Q: How does a binder grip a largely helical surface where aromatic and aliphatic side chains sit among charged and polar ones? The target is a phage-related protein from Gammaproteobacteria.

Its sequence is: MKRIIWLGSSYDELLEFSKQAKQVAGYNLDRVQRGLEPADWKPMASIGKGVKEIRIHVENEYRVIYAAQFADGIYILHAFIKKTQKTSQKDLELAKKRFKEIAQYKSEV

The starting minibinder, of 91 residues, is: MKYAVEIIATSDEPLDEETARDDIKDAVSKKVAKFRIAGNRVNGNIYKVIILAKNEKDAKKIVDVFKKRFKKVDAKIEDAPYNPYLDDDDQ

A: It has to cover nonpolar surface while leaving polar groups a partner or access to water. The starting design lays its strands over target Y27 and runs a loop past target G26 toward Y11. All structures and outcomes here are computed, not measured. Each variant is compared with its parent, the best design so far.

Q: Binder loop residue N83 rests on target G26 and hydrogen bonds to its backbone. Is the N83D variant predicted to be a stronger binder than the parent, or a weaker one?

A: Neither; it is predicted to bind about equally, so the parent stays. Aspartate lacks the amide donor and only grazes G26, suggesting that this bond is dispensable in this design.

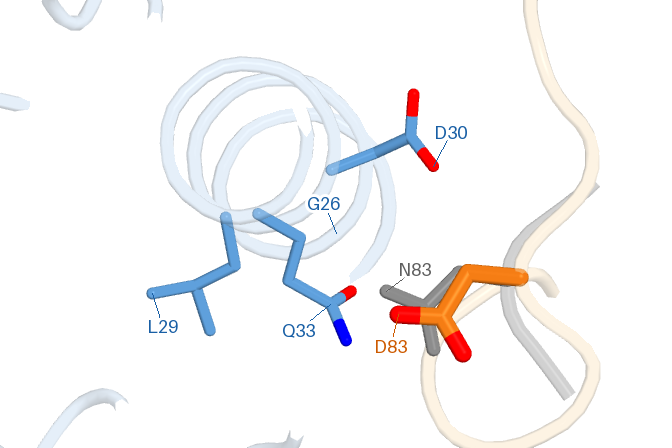
N83D is shown with the old side chain gray, the new one orange, and target G26, L29, D30 and Q33 blue. Throughout, dashed lines are the polar contacts of just the one model drawn; the discussion ignores those that don't recur across predictions.

Q: Binder R21 touches target H57, A38 meets target Y27 and N28, and Y85 sits on target Y11. True or false: R21T+A38Q+Y85K would cost some binding.

A: True, the predicted loss is large, and the variant is dropped. No reliable pose emerges. Glutamine may crowd the strand's backbone hydrogen bond to N28, but no single mutation can be blamed.

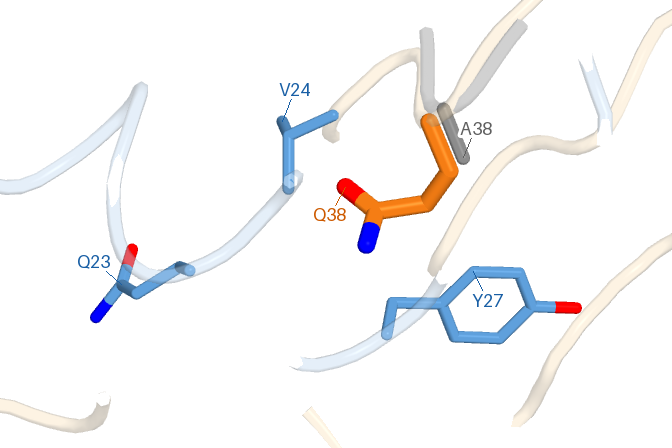
A38Q is shown beside target Q23, V24 and Y27.

Q: In the binder's strands, A4 touches target Y27, I37 grazes target V24, and I50 contacts target Y27, R31 and A39. Is A4L+I37M+I50V expected to increase affinity?

A: No; a decrease is expected, and the parent stays. L4 still meets Y27, M37 remains marginal, and V50 keeps only Y27, which binder L52 loses. The fit around that ring may be disturbed.

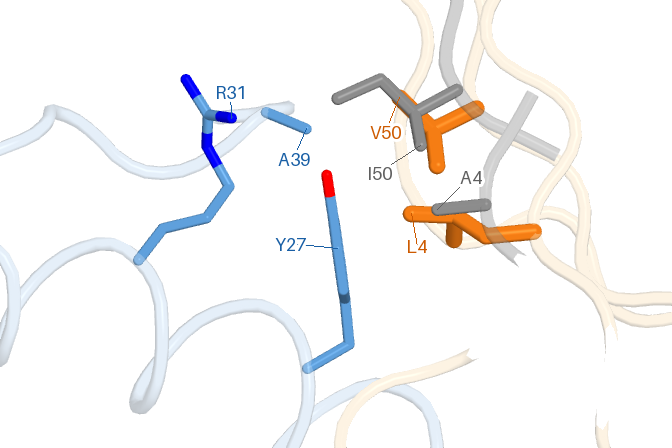
I50V and A4L appear with target Y27, R31 and A39.

Q: Binder loop residue P81 lies against target Y27, D30 and R34. Suppose P81W were introduced. What would happen to binding?

A: It is predicted to improve greatly, and this becomes the parent. The tryptophan only brushes target G26, Y27 and D30, but binder A80 gains Y27, and binder Y82 gains target Q23 and G26. The benefit may come from a rearranged loop.

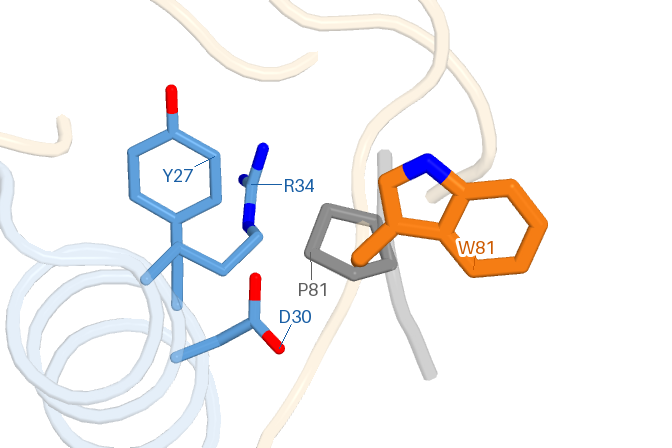
P81W is shown near target Y27, D30 and R34.

Q: Binder Y82 now lies over target Q23, G26 and Y27. Which better describes Y82K: stronger than the parent, or weaker?

A: Much weaker, by prediction, so tyrosine stays. Lysine finds no lasting contact, and a hydrogen bond between the backbones of binder N83 and target G26 disappears. The ring probably helps seat this loop on the helix.

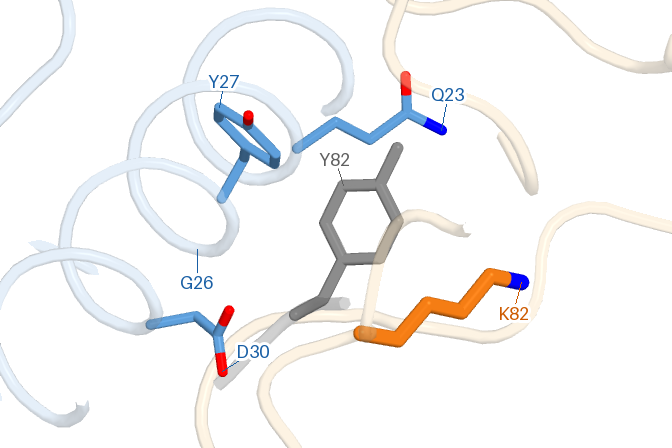
Y82K appears with target Q23, G26, Y27 and D30.

Q: On the binder's second strand, R36 hydrogen bonds to target Q20 and touches V24. True or false: R36L would cost some binding.

A: False; predicted binding improves, and R36L is carried forward. Leucine fits against target Q20, Q23 and V24, while binder M1 and Y82 gain hydrogen bonds to Q23. A compact nonpolar side chain plausibly suits the valine and the glutamines' methylene groups, with no charge to strip of water.

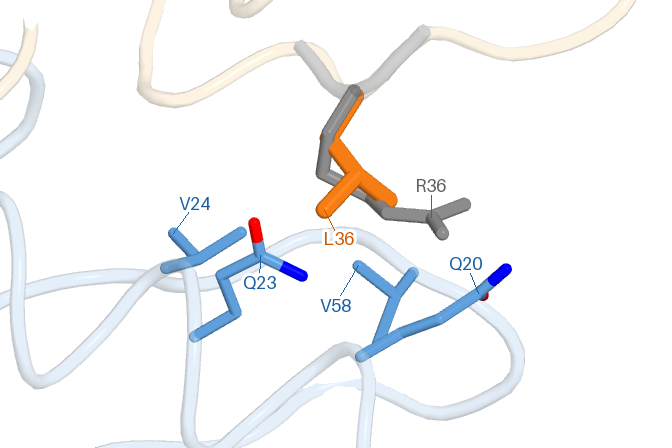
R36L is shown among target Q20, Q23, V24 and V58.

Q: Binder R21 touches target H57, Y82 covers target Q23, G26 and Y27, and Y85 meets target W6 and Y11. Is R21Y+Y82S+Y85T expected to increase affinity?

A: No; a large decrease is expected, and none is kept. Y21 adds a hydrogen bond to the H57 backbone, but S82 and T85 hardly reach the target. Losing both loop rings is a likely cause, though the effects are not separated.

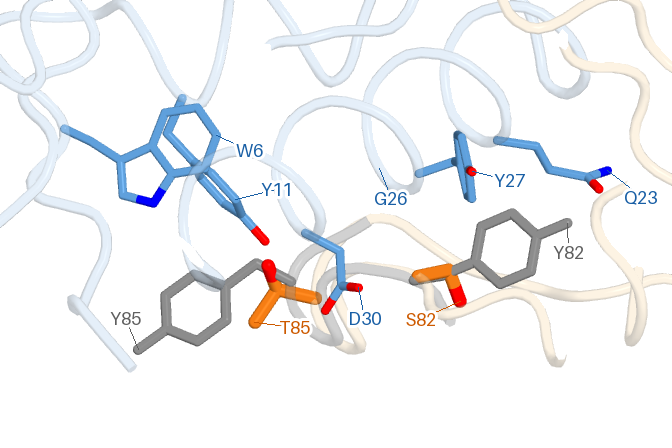
Y82S and Y85T appear with target W6, Y11, Q23, G26, Y27 and D30.

Q: Binder loop residue L86 nestles against target L14, A25 and G26. Suppose L86Q were introduced. What would happen?

A: Binding is predicted to weaken, so leucine stays. Glutamine holds no stable contact, and binder Y82 lets go of target Q23 and G26. An amide seems poorly suited to this nonpolar patch.

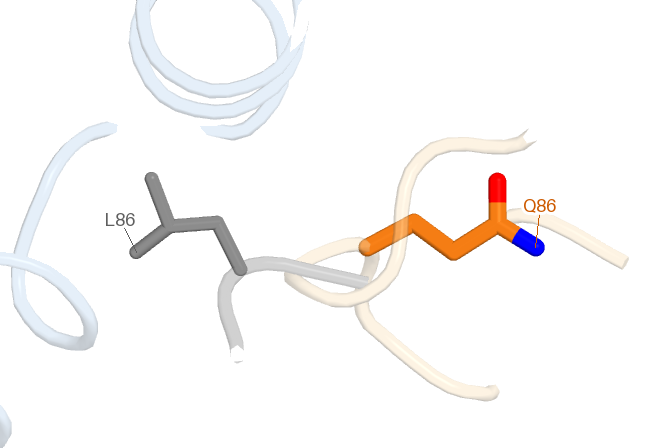
L86Q is shown with the old binder laid onto the new pose and no target residue close enough to draw.

Q: Binder M1 contacts target Q23, L36 covers target Q20, Q23 and V24, and A38 meets target Y27 and N28. Is M1D+L36F+A38L stronger than the parent, or weaker?

A: Far weaker in the prediction, and it is discarded. There is no dependable pose to interpret. The earlier variant that enlarges A38 behaves this way too, hinting at limited room, but both carry other mutations.

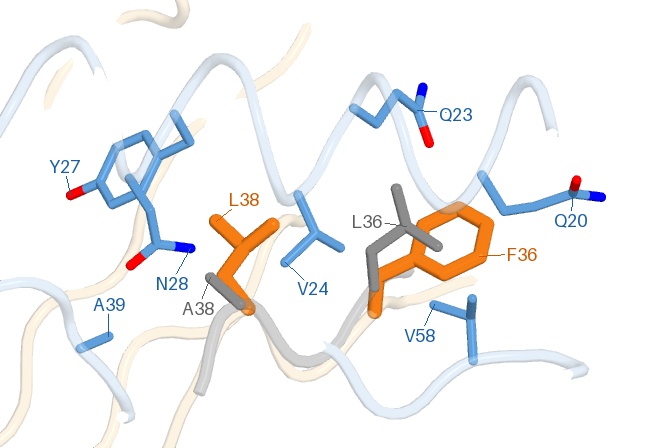
A38L and L36F appear with target residues including Q20, Q23, V24, Y27 and N28.

Q: Binder Y85 leans on target W6 and Y11, with a backbone hydrogen bond to Y11. True or false: Y85F would cost some binding.

A: False; predicted binding is retained, and the parent is unchanged. Phenylalanine loses W6 but keeps both interactions with Y11, so the hydroxyl appears unnecessary here.

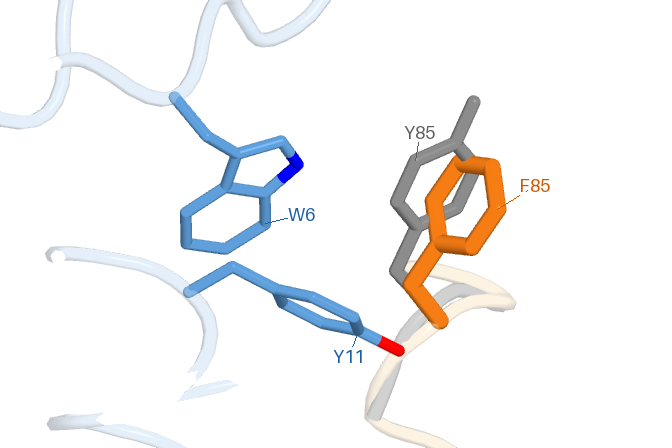
Y85F is shown beside target W6 and Y11.

Q: K48, on the binder's third strand, has no persistent target contact. Is K48R expected to increase affinity?

A: No; essentially no change is expected, and lysine stays. Arginine keeps the charge and likewise finds no partner, which probably explains the indifference.

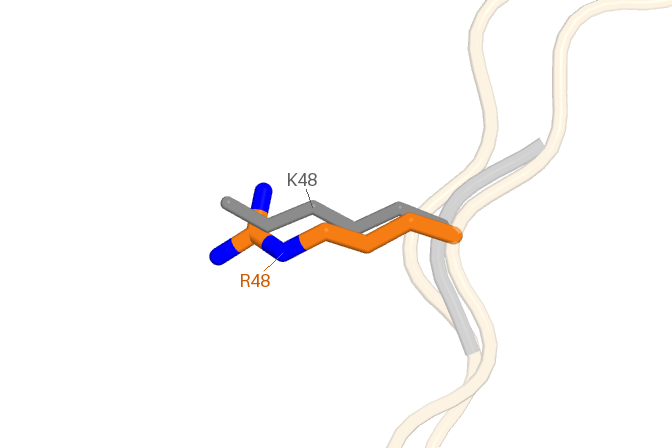
K48R is shown with no target residue near enough to draw.

Q: Binder loop residue Y82 hydrogen bonds to target Q23 and spreads across Q23, G26 and Y27. Suppose Y82R were introduced. What would happen to binding?

A: It is predicted to weaken, and tyrosine stays. R82 makes a backbone hydrogen bond to target D30, and binder W81 settles against target D30 and R31. However, the tyrosine's contacts vanish, as does the backbone bond between binder N83 and target G26. As with lysine, a flexible cation seems a poor substitute for the ring.

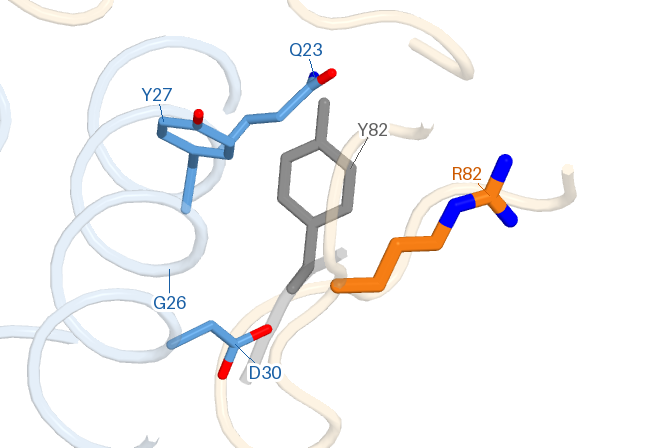
Y82R appears with target Q23, G26, Y27 and D30.

Q: Binder I50, on the third strand, touches target Y27 and A39. Is the variant with I50V alone stronger than the parent, or weaker?

A: Neither; predicted binding is about the same, so the parent stays. Valine keeps both contacts, although binder N40 loses its hydrogen bond to target D40. The earlier loss with A4L+I37M+I50V may therefore reflect the other mutations or the combination, though that parent differs.

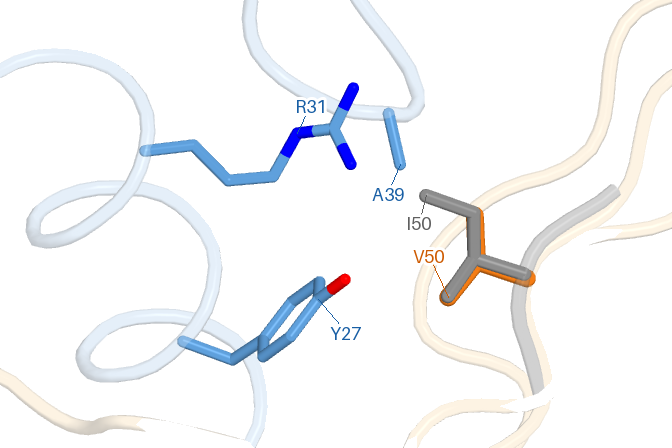
I50V is shown beside target Y27, R31 and A39.

Q: In the binder's strands, E6 forms a salt bridge with target R31, and R41 skims target E37, A39 and W41. In its loop, W81 brushes target G26, Y27 and D30. True or false: E6M+R41K+W81P would cost some binding.

A: False; predicted binding improves, and this becomes the parent. M6 only grazes R31, K41 has no lasting contact, and the restored P81 rests on Y27 and D30. The pose shifts: binder N83 gains hydrogen bonds to the backbone of target K22 and Q23, and binder Y85 reaches target L14, while binder M1 and Y82 lose their bonds to Q23. The reseated loop may explain the gain, but no one mutation can take the credit. Tryptophan at 81, helpful earlier, appears unnecessary in this combination.

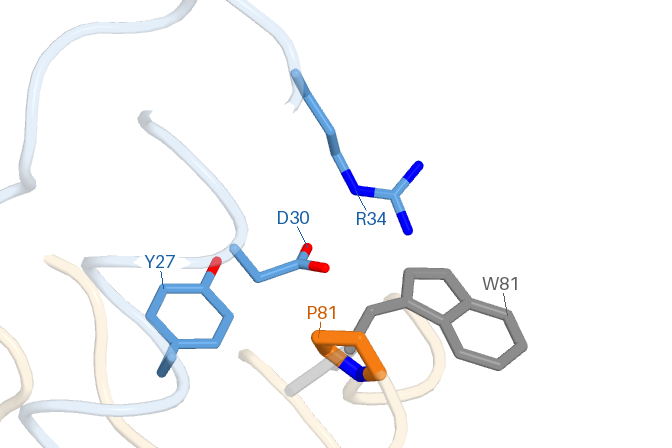
W81P is shown near target Y27, D30 and R34.

Q: Binder N83 now bonds to the backbone of target K22 and Q23 while resting on G26. Is N83D expected to increase affinity in this parent?

A: No; a large decrease is expected, so asparagine stays. Aspartate scarcely reaches G26, and binder Y85 loses its hold on target Y11, L14 and K22, although binder L86 gains L14. A carboxylate cannot donate hydrogen bonds to backbone carbonyls. The same mutation is neutral in the starting design, so the shifted loop probably depends more on this amide.

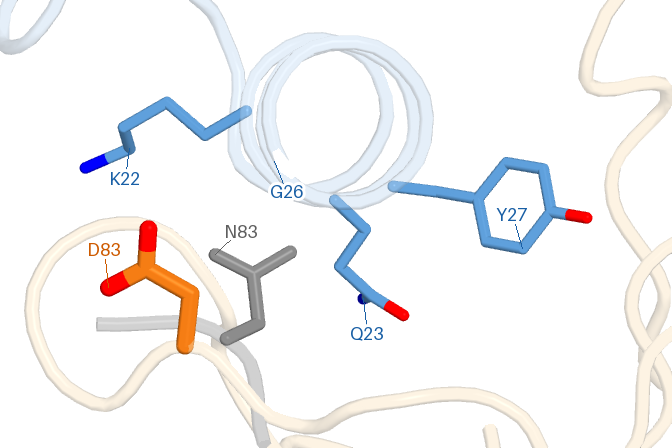
N83D appears with target K22, Q23, G26 and Y27.

Q: Farther along the loop, binder L86 now lies against target K22 and Q23. Suppose L86W were introduced. What would happen?

A: Predicted binding weakens, and leucine stays. Tryptophan reaches target W6, L14, K22 and G26, but binder N83 loses its bonds to the target backbone and binder Y85 loses L14. The bulky ring seems to gain its contacts at its neighbours' expense.

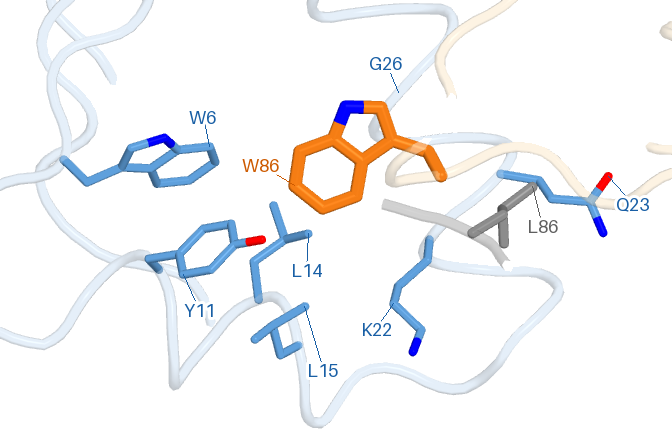
L86W is shown among target residues including W6, L14, K22, Q23 and G26.

Q: Which design is best overall?

A: It is the starting design with E6M+R36L+R41K, position 81 having returned to proline. It is predicted to bind far better than the start, and its interface is modelled with confidence.

Its sequence is: MKYAVMIIATSDEPLDEETARDDIKDAVSKKVAKFLIAGNKVNGNIYKVIILAKNEKDAKKIVDVFKKRFKKVDAKIEDAPYNPYLDDDDQ

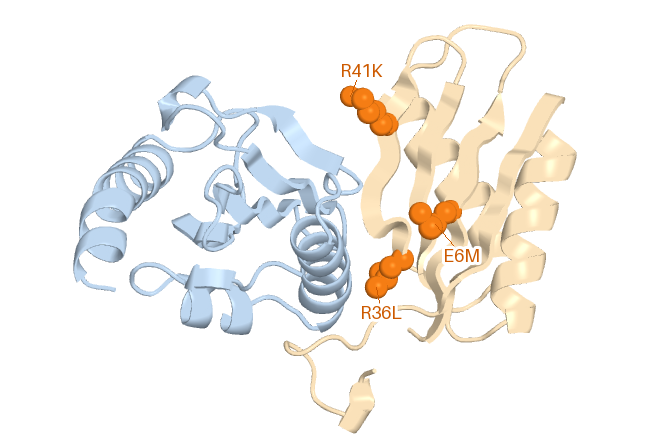
The whole final complex shows the target pale blue, the binder pale orange, and the side chains that differ from the start as orange spheres.

Q: What does this target want from a binder?

A: The predictions favor a nonpolar cradle for target Y27, formed by binder A4, A38, I50, L52 and P81, with valine tolerated at 50. Beside it, they prefer leucine to arginine at binder position 36, over target Q20, Q23 and V24. Binder E17 pairs with target R55 and binder N40 with target D40, though no variant changes either.

In the binder's loop, they favor asparagine at 83 to bond with the target backbone in the final pose, an aromatic ring at 85 against target Y11, and leucine over glutamine or tryptophan at 86. Tyrosine at 82 beats lysine and arginine, at least before the pose shifts. They argue against putting those cations at 82 or aspartate at 83 and, less certainly, against enlarging A38. Above all, they favor side chains that let the whole loop stay seated, so a mutation's effect in one pose may not carry over to another.